# A nanobody against UPF0248 protein A7316_03630

The binder covers a surface of helices, strands and loops, where exposed aromatic and other nonpolar side chains lie among charged ones. That surface belongs to UPF0248 protein A7316_03630, from unclassified Candidatus Altiarchaeales, and the sequence may represent one domain of it. All structures and binding effects here are computed, and none has been tested by experiment.

Target: MGKIDFEKEVMEKDALNRIMWDPKLNPDDFEICYADRSELKRVNFSDIRVDGDFMVMGDKIIPVHRIRKIIRKGRVVWDKRRV

Starting nanobody: DVQLVESGGGLVQAGGSLRVSCAASGRTSSIYGMGWFRQAPGKEREFVAAIEWSGGSTYYADSVKGRFTISRDSAKNTVYLQMNSLKPEDTAVYYCAAKARYRRYGGSRGTYTSYWGQGTQVTVSS

Residues are numbered sequentially along each chain, without an antibody numbering scheme. Every swap is in the binder, and each step is compared with the template, the best design so far.

At the start, binder F37, F47, A50 and K99 surround target W21. Binder Y32 rests against target M20, Y59 against target N17, and Y112 against target P27, F45 and S46.

## CDR3 and the tryptophan pocket

What do R101Y, S108T and G110R do together in CDR3? They are predicted to destabilize the complex. In the template, R101 hydrogen-bonds to the backbone of target S46 and I48, G110 makes a backbone-to-backbone bond with target S46, and S108 grazes target S46 and D47. The variant cannot be placed reliably, so its contacts are unknown and no single swap can be blamed.

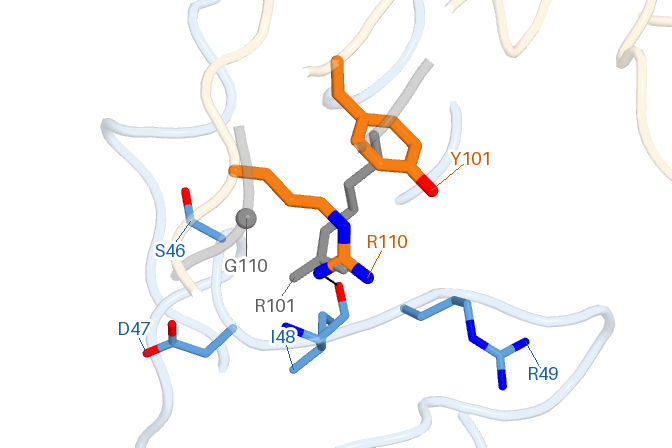
G110R and R101Y near target S46, D47, I48 and R49, with old side chains gray, new ones orange and target residues blue. Throughout, dashed lines are the polar contacts of just the one model drawn; the text goes by what most predictions agree on, which may be fewer bonds.

How does A50G, in CDR2, fare? It is predicted to be tolerated, and the template stays. Alanine's methyl group lies against target W21, whereas glycine hardly reaches the ring. The other residues around W21 may make that methyl dispensable.

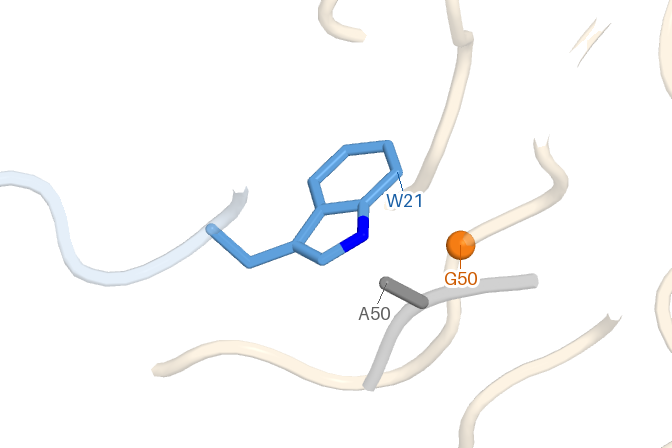
A50G beside target W21.

What follows from Y32W in CDR1 with Y112F and S114T in CDR3? The modelled interaction gets stronger, and all three enter the template. Position 32 trades target M20 for I48 and R49, while F112 keeps target P27 and F45 and exchanges S46 for M20. Position 114 has no lasting contact either way. Binder E52 and G55 gain hydrogen bonds to target G52 and D51, and K99 settles against target M20. Phenylalanine plausibly suits its nonpolar neighbors, but this step cannot divide the credit.

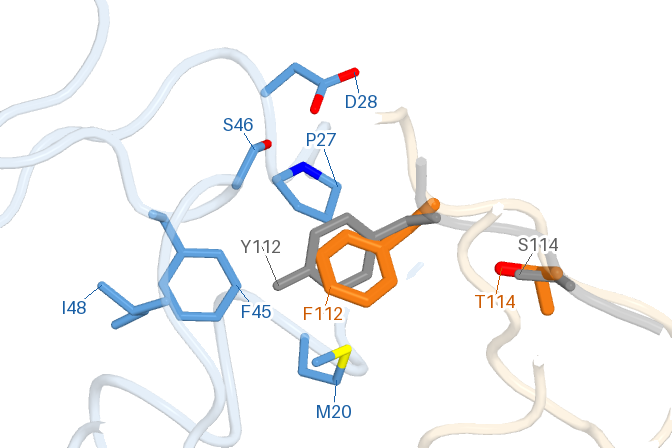
Y112F and S114T, shown with target M20, P27, F45 and S46.

What about S57A in CDR2 with K99T in CDR3? The pair is predicted to be severely damaging and is dropped. S57 only brushes target G52, but K99 hydrogen-bonds to the backbone of target M20 and lies along M20 and W21. The variant has no dependable binding position. Threonine's short reach is the likelier cause, though the swaps are not separated.

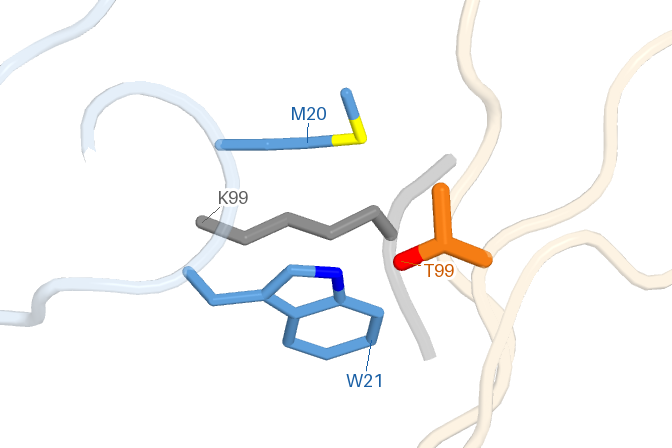
K99T next to target M20 and W21.

## Around target S46 and D47

What does R101Y do alone? It is predicted to destabilize the complex. In this template, R101 touches target S46, hydrogen-bonds to its backbone and forms a salt bridge with target D47. Tyrosine cannot supply that positive charge, which may be why the variant finds no well-defined arrangement.

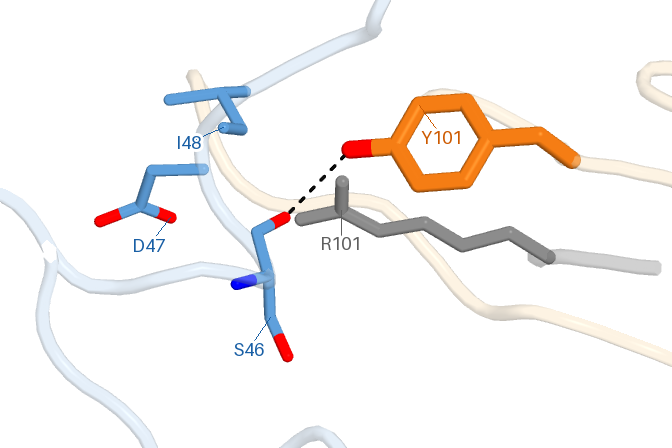
R101Y near target S46, D47 and I48.

And R101Y together with Y59T in CDR2? Again the modelled interaction gets weaker, and the template stands. Besides removing the arginine that pairs with target D47, this step removes the ring lying against target N17. The variant's placement is uncertain, and since R101Y is already unfavorable here, little can be concluded about T59.

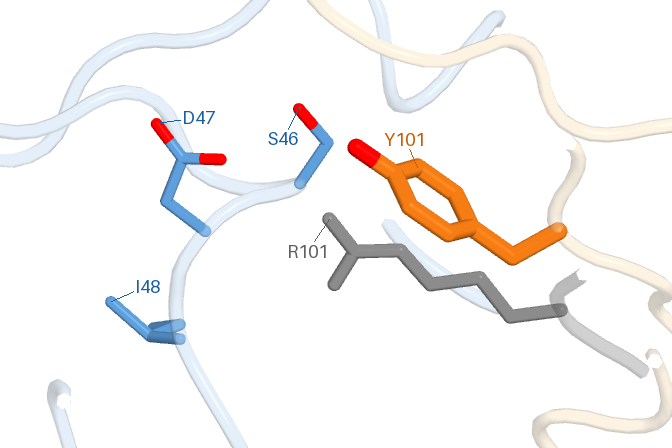
R101Y with target S46, D47 and I48.

What happens with F112G? The swap is predicted to be damaging and is set aside. F112 sits among target M20, P27 and F45, while the glycine variant yields no trustworthy model of the complex. Removing the ring probably leaves that hydrophobic patch uncovered and loosens CDR3.

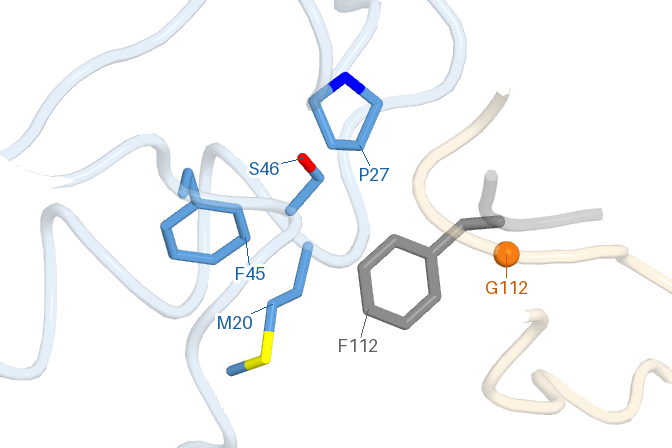
F112G among target M20, P27, F45 and S46.

How does G110R behave alone? The modelled interaction is essentially unchanged, so the swap is not kept. Like glycine, arginine only skims target D28 and S46, and it comes near D47 without pairing. Binder W32 gains contact with target M20, and F112 with target S46. However, R101 loses its packing against target S46 and its salt bridge to D47, and S54 loses its bond to target D51. Gains and losses appear to cancel.

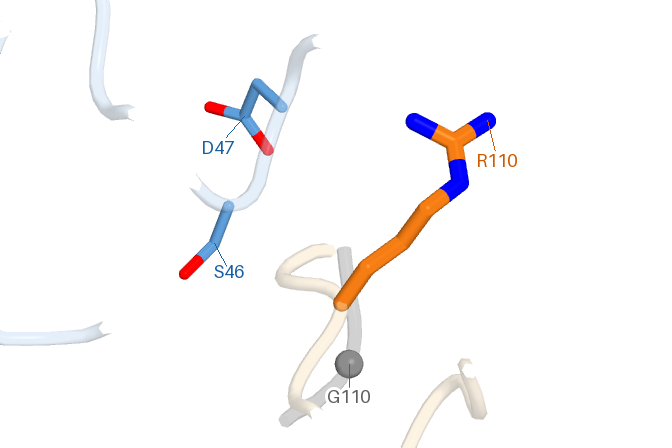
G110R beside target S46 and D47.

What comes of W32E, Y59S and R109S, one in each CDR? Together they are predicted to be tolerated, leaving the template in place. E32 keeps target R49 but lets go of I48. S59 replaces ring packing with a hydrogen bond to target N17. S109 loses target N44 and holds D47 by a hydrogen bond instead of a salt bridge. Binder R101 also loses its bridge to target D47, while E52 gains a bond to the backbone of target D51. The new polar contacts may offset the losses.

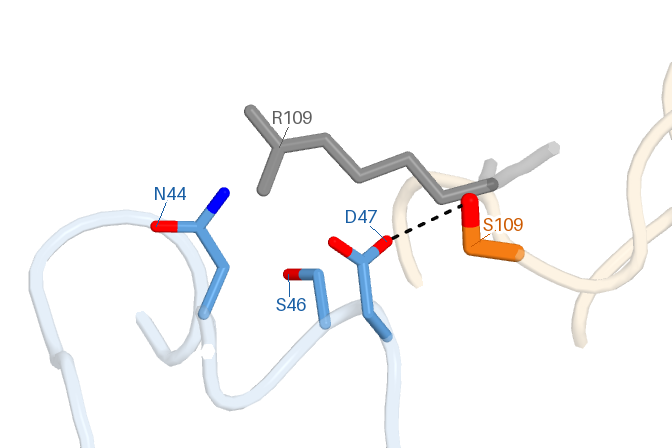
R109S near target N44, S46 and D47.

## Target W21 and its neighbors

What is the effect of G33Q in CDR1? The modelled interaction gets weaker, and glycine stays. Glutamine rests on target W21 and hydrogen-bonds to it, where glycine scarcely made contact. Binder A97 also reaches that ring, while G55 loses its bond to target D51. These contacts do not readily explain the outcome, though crowding near W21 is possible.

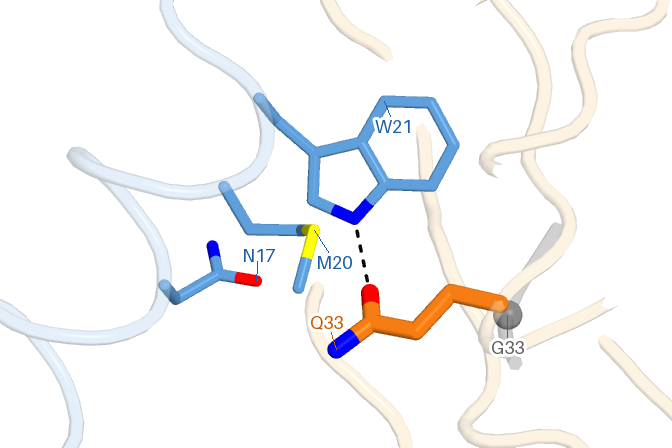
G33Q with target N17, M20 and W21.

What if A50G and G110R are combined? The pair is predicted to stabilize the complex and joins the template. G50 largely gives up target W21, but binder Y59 now reaches it. R110 goes beyond glycine's faint contacts, lying against target S46, bonding to it through the backbone and forming a salt bridge with target D47. Binder W32 trades target R49 for M20, E52 and S54 lose hydrogen bonds, and R101 ends up near the like-charged target R49. Neither swap helped this template alone, so the gain seems to need both, perhaps through a small shift in how the binder sits.

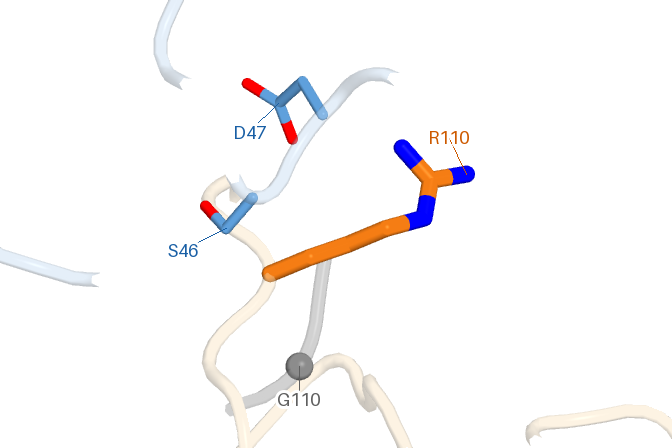
G110R next to target S46 and D47.

What does the reversion F112Y do? It is predicted to destabilize the complex, so phenylalanine remains. Tyrosine touches target P27, D28 and S46 but loses M20, F45 and a backbone hydrogen bond with D28. Binder F37 and K99 also lose packing against target W21 and M20, respectively. The added hydroxyl probably keeps the ring from settling into the nonpolar patch.

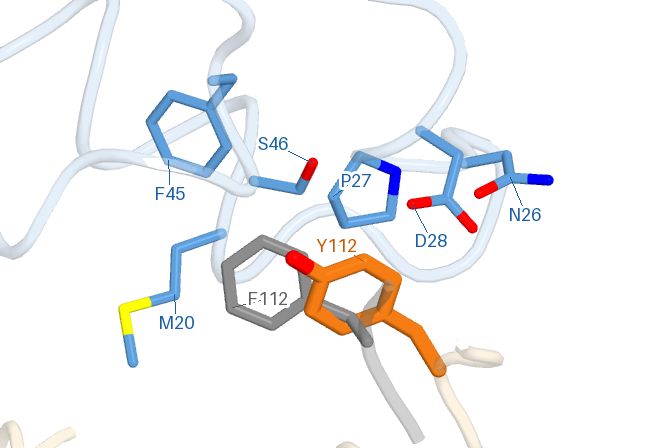
F112Y among target M20, P27, D28, F45 and S46.

How does K99L fare? The modelled interaction gets much weaker, and the swap is discarded. No reliable binding position emerges. Leucine is hydrophobic, like the stem of lysine that lies along target M20 and W21, but it lacks the amino group that bonds to the M20 backbone. Together with the K99T variant, this suggests that both reach and a hydrogen-bond donor matter.

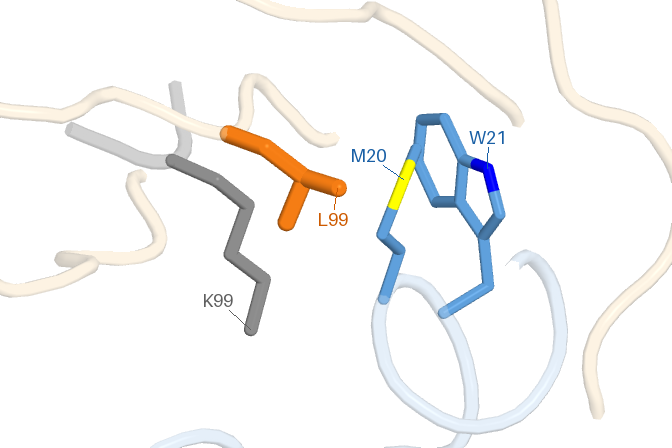
K99L beside target M20 and W21.

## The target strand and helix

What does R101Y do in the present template? It is predicted to be advantageous and is carried forward. R101 now bonds to the backbone of target I48 and lies against the positively charged R49. Tyrosine keeps the R49 contact without the repulsion and bonds to the backbone of target V50. Binder W32 also bonds to that backbone and E52 pairs with target K13, although R110 loses its bond to target S46. The reversal probably reflects the new surroundings: R110 has taken over target D47, and the charge at 101 has become a burden.

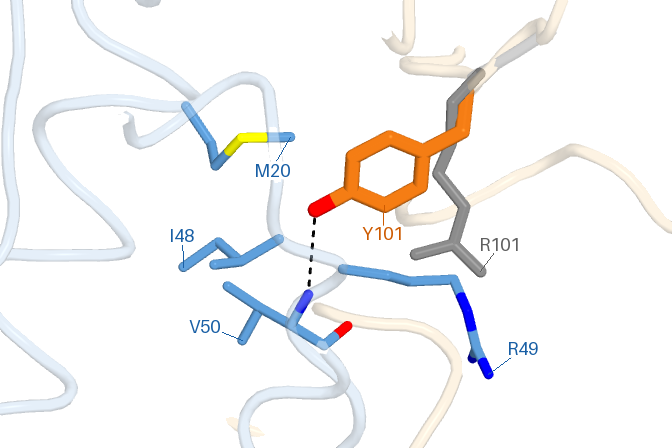
R101Y near target M20, I48, R49 and V50, with the two designs superimposed.

What about Y59H? It is predicted to be strongly damaging, and tyrosine stays. Y59 now hydrogen-bonds to target E9 and spreads across N17, R18 and W21. The histidine variant cannot be positioned with confidence, and its smaller ring may be unable to span these partners. Serine was tolerated in an earlier combination, but target N17 was then this position's only partner.

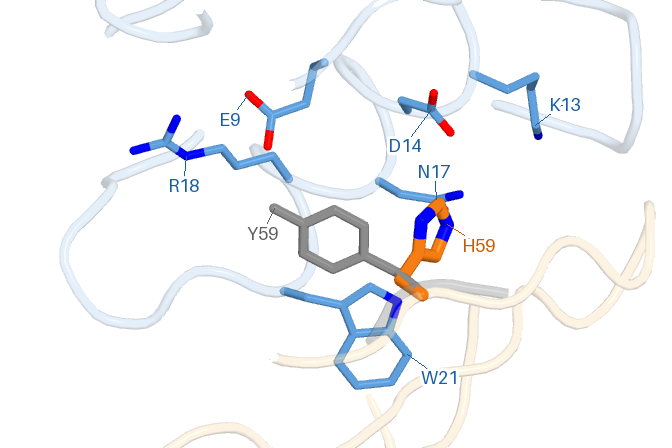
Y59H near target E9, N17, R18 and W21, with the two designs superimposed.

What follows from Y105P in CDR3? The modelled interaction gets much stronger, and proline enters the template. Neither residue has a lasting target contact. Binder W32, however, leaves target W21 and V50 to nestle against L16, N17 and F45, while F37 loses target P23. Proline restricts the backbone and may favor a loop shape that seats W32 better, but direct contacts cannot explain the gain.

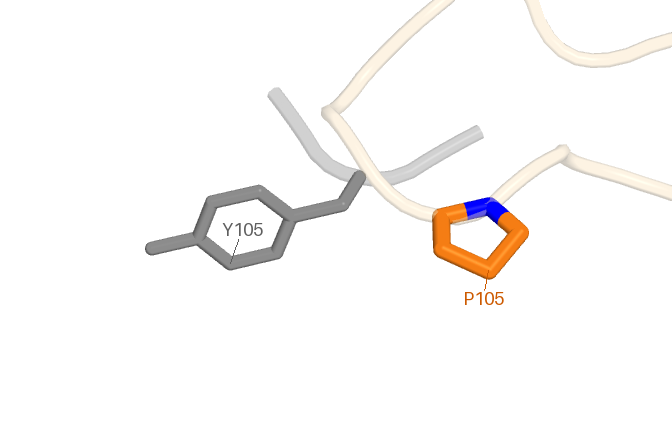
Y105P with the two designs superimposed and no target residue close enough to draw.

What do G50I and G55S do in CDR2? They are predicted to destabilize the complex sharply, and neither is kept. I50 presses against target N17 and W21, where glycine left room, while position 55 stays marginal to target G52. Binder E52 gains a salt bridge with target K13, but W32 abandons target L16, N17 and F45 for W21 and V50. Isoleucine's bulk is the likelier cause, though it is not tested alone.

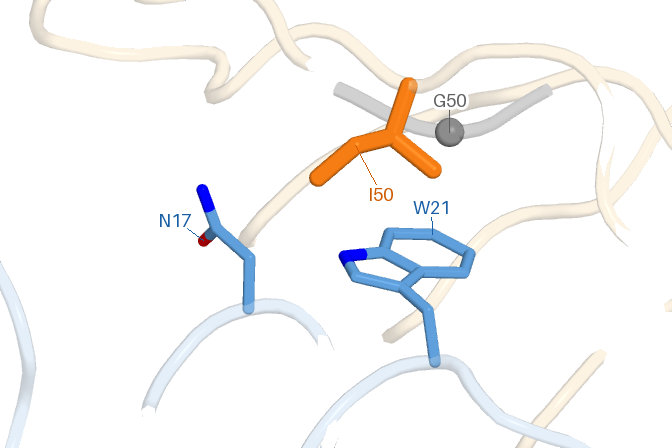
G50I beside target N17 and W21.

## The whole interface

The best design carries Y32W, A50G, R101Y, Y105P, G110R, Y112F and S114T. It is predicted to bind far more strongly than the starting nanobody, with a confidently modelled interface.

Final nanobody: DVQLVESGGGLVQAGGSLRVSCAASGRTSSIWGMGWFRQAPGKEREFVAGIEWSGGSTYYADSVKGRFTISRDSAKNTVYLQMNSLKPEDTAVYYCAAKAYYRRPGGSRRTFTTYWGQGTQVTVSS

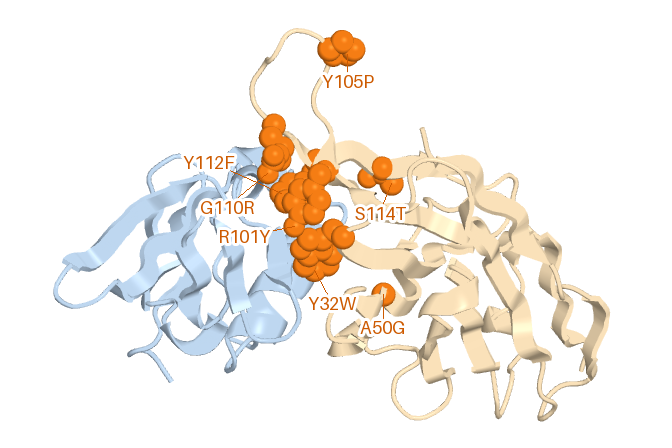
The final complex, with the target pale blue, the binder pale orange and side chains that differ from the start as orange spheres.

The predictions favor a binder built around target M20, W21 and F45. Aromatic W32 and F112 cover M20 and F45, while binder F37, F47 and Y59 enclose W21, with Y59 also reaching target E9. Position 99 favors lysine, whose long stem and amino tip provide both packing and a backbone hydrogen bond.

Beside target R49, the models prefer uncharged Y101, which bonds to the backbone of target I48 and V50, but only once G50 and R110 are in place. R110 holds target S46, and proline at 105 appears to help indirectly.

The predictions argue against larger side chains at binder 33 and probably 50, shorter ones at 99, histidine at 59, and either adding a hydroxyl or removing the ring at 112.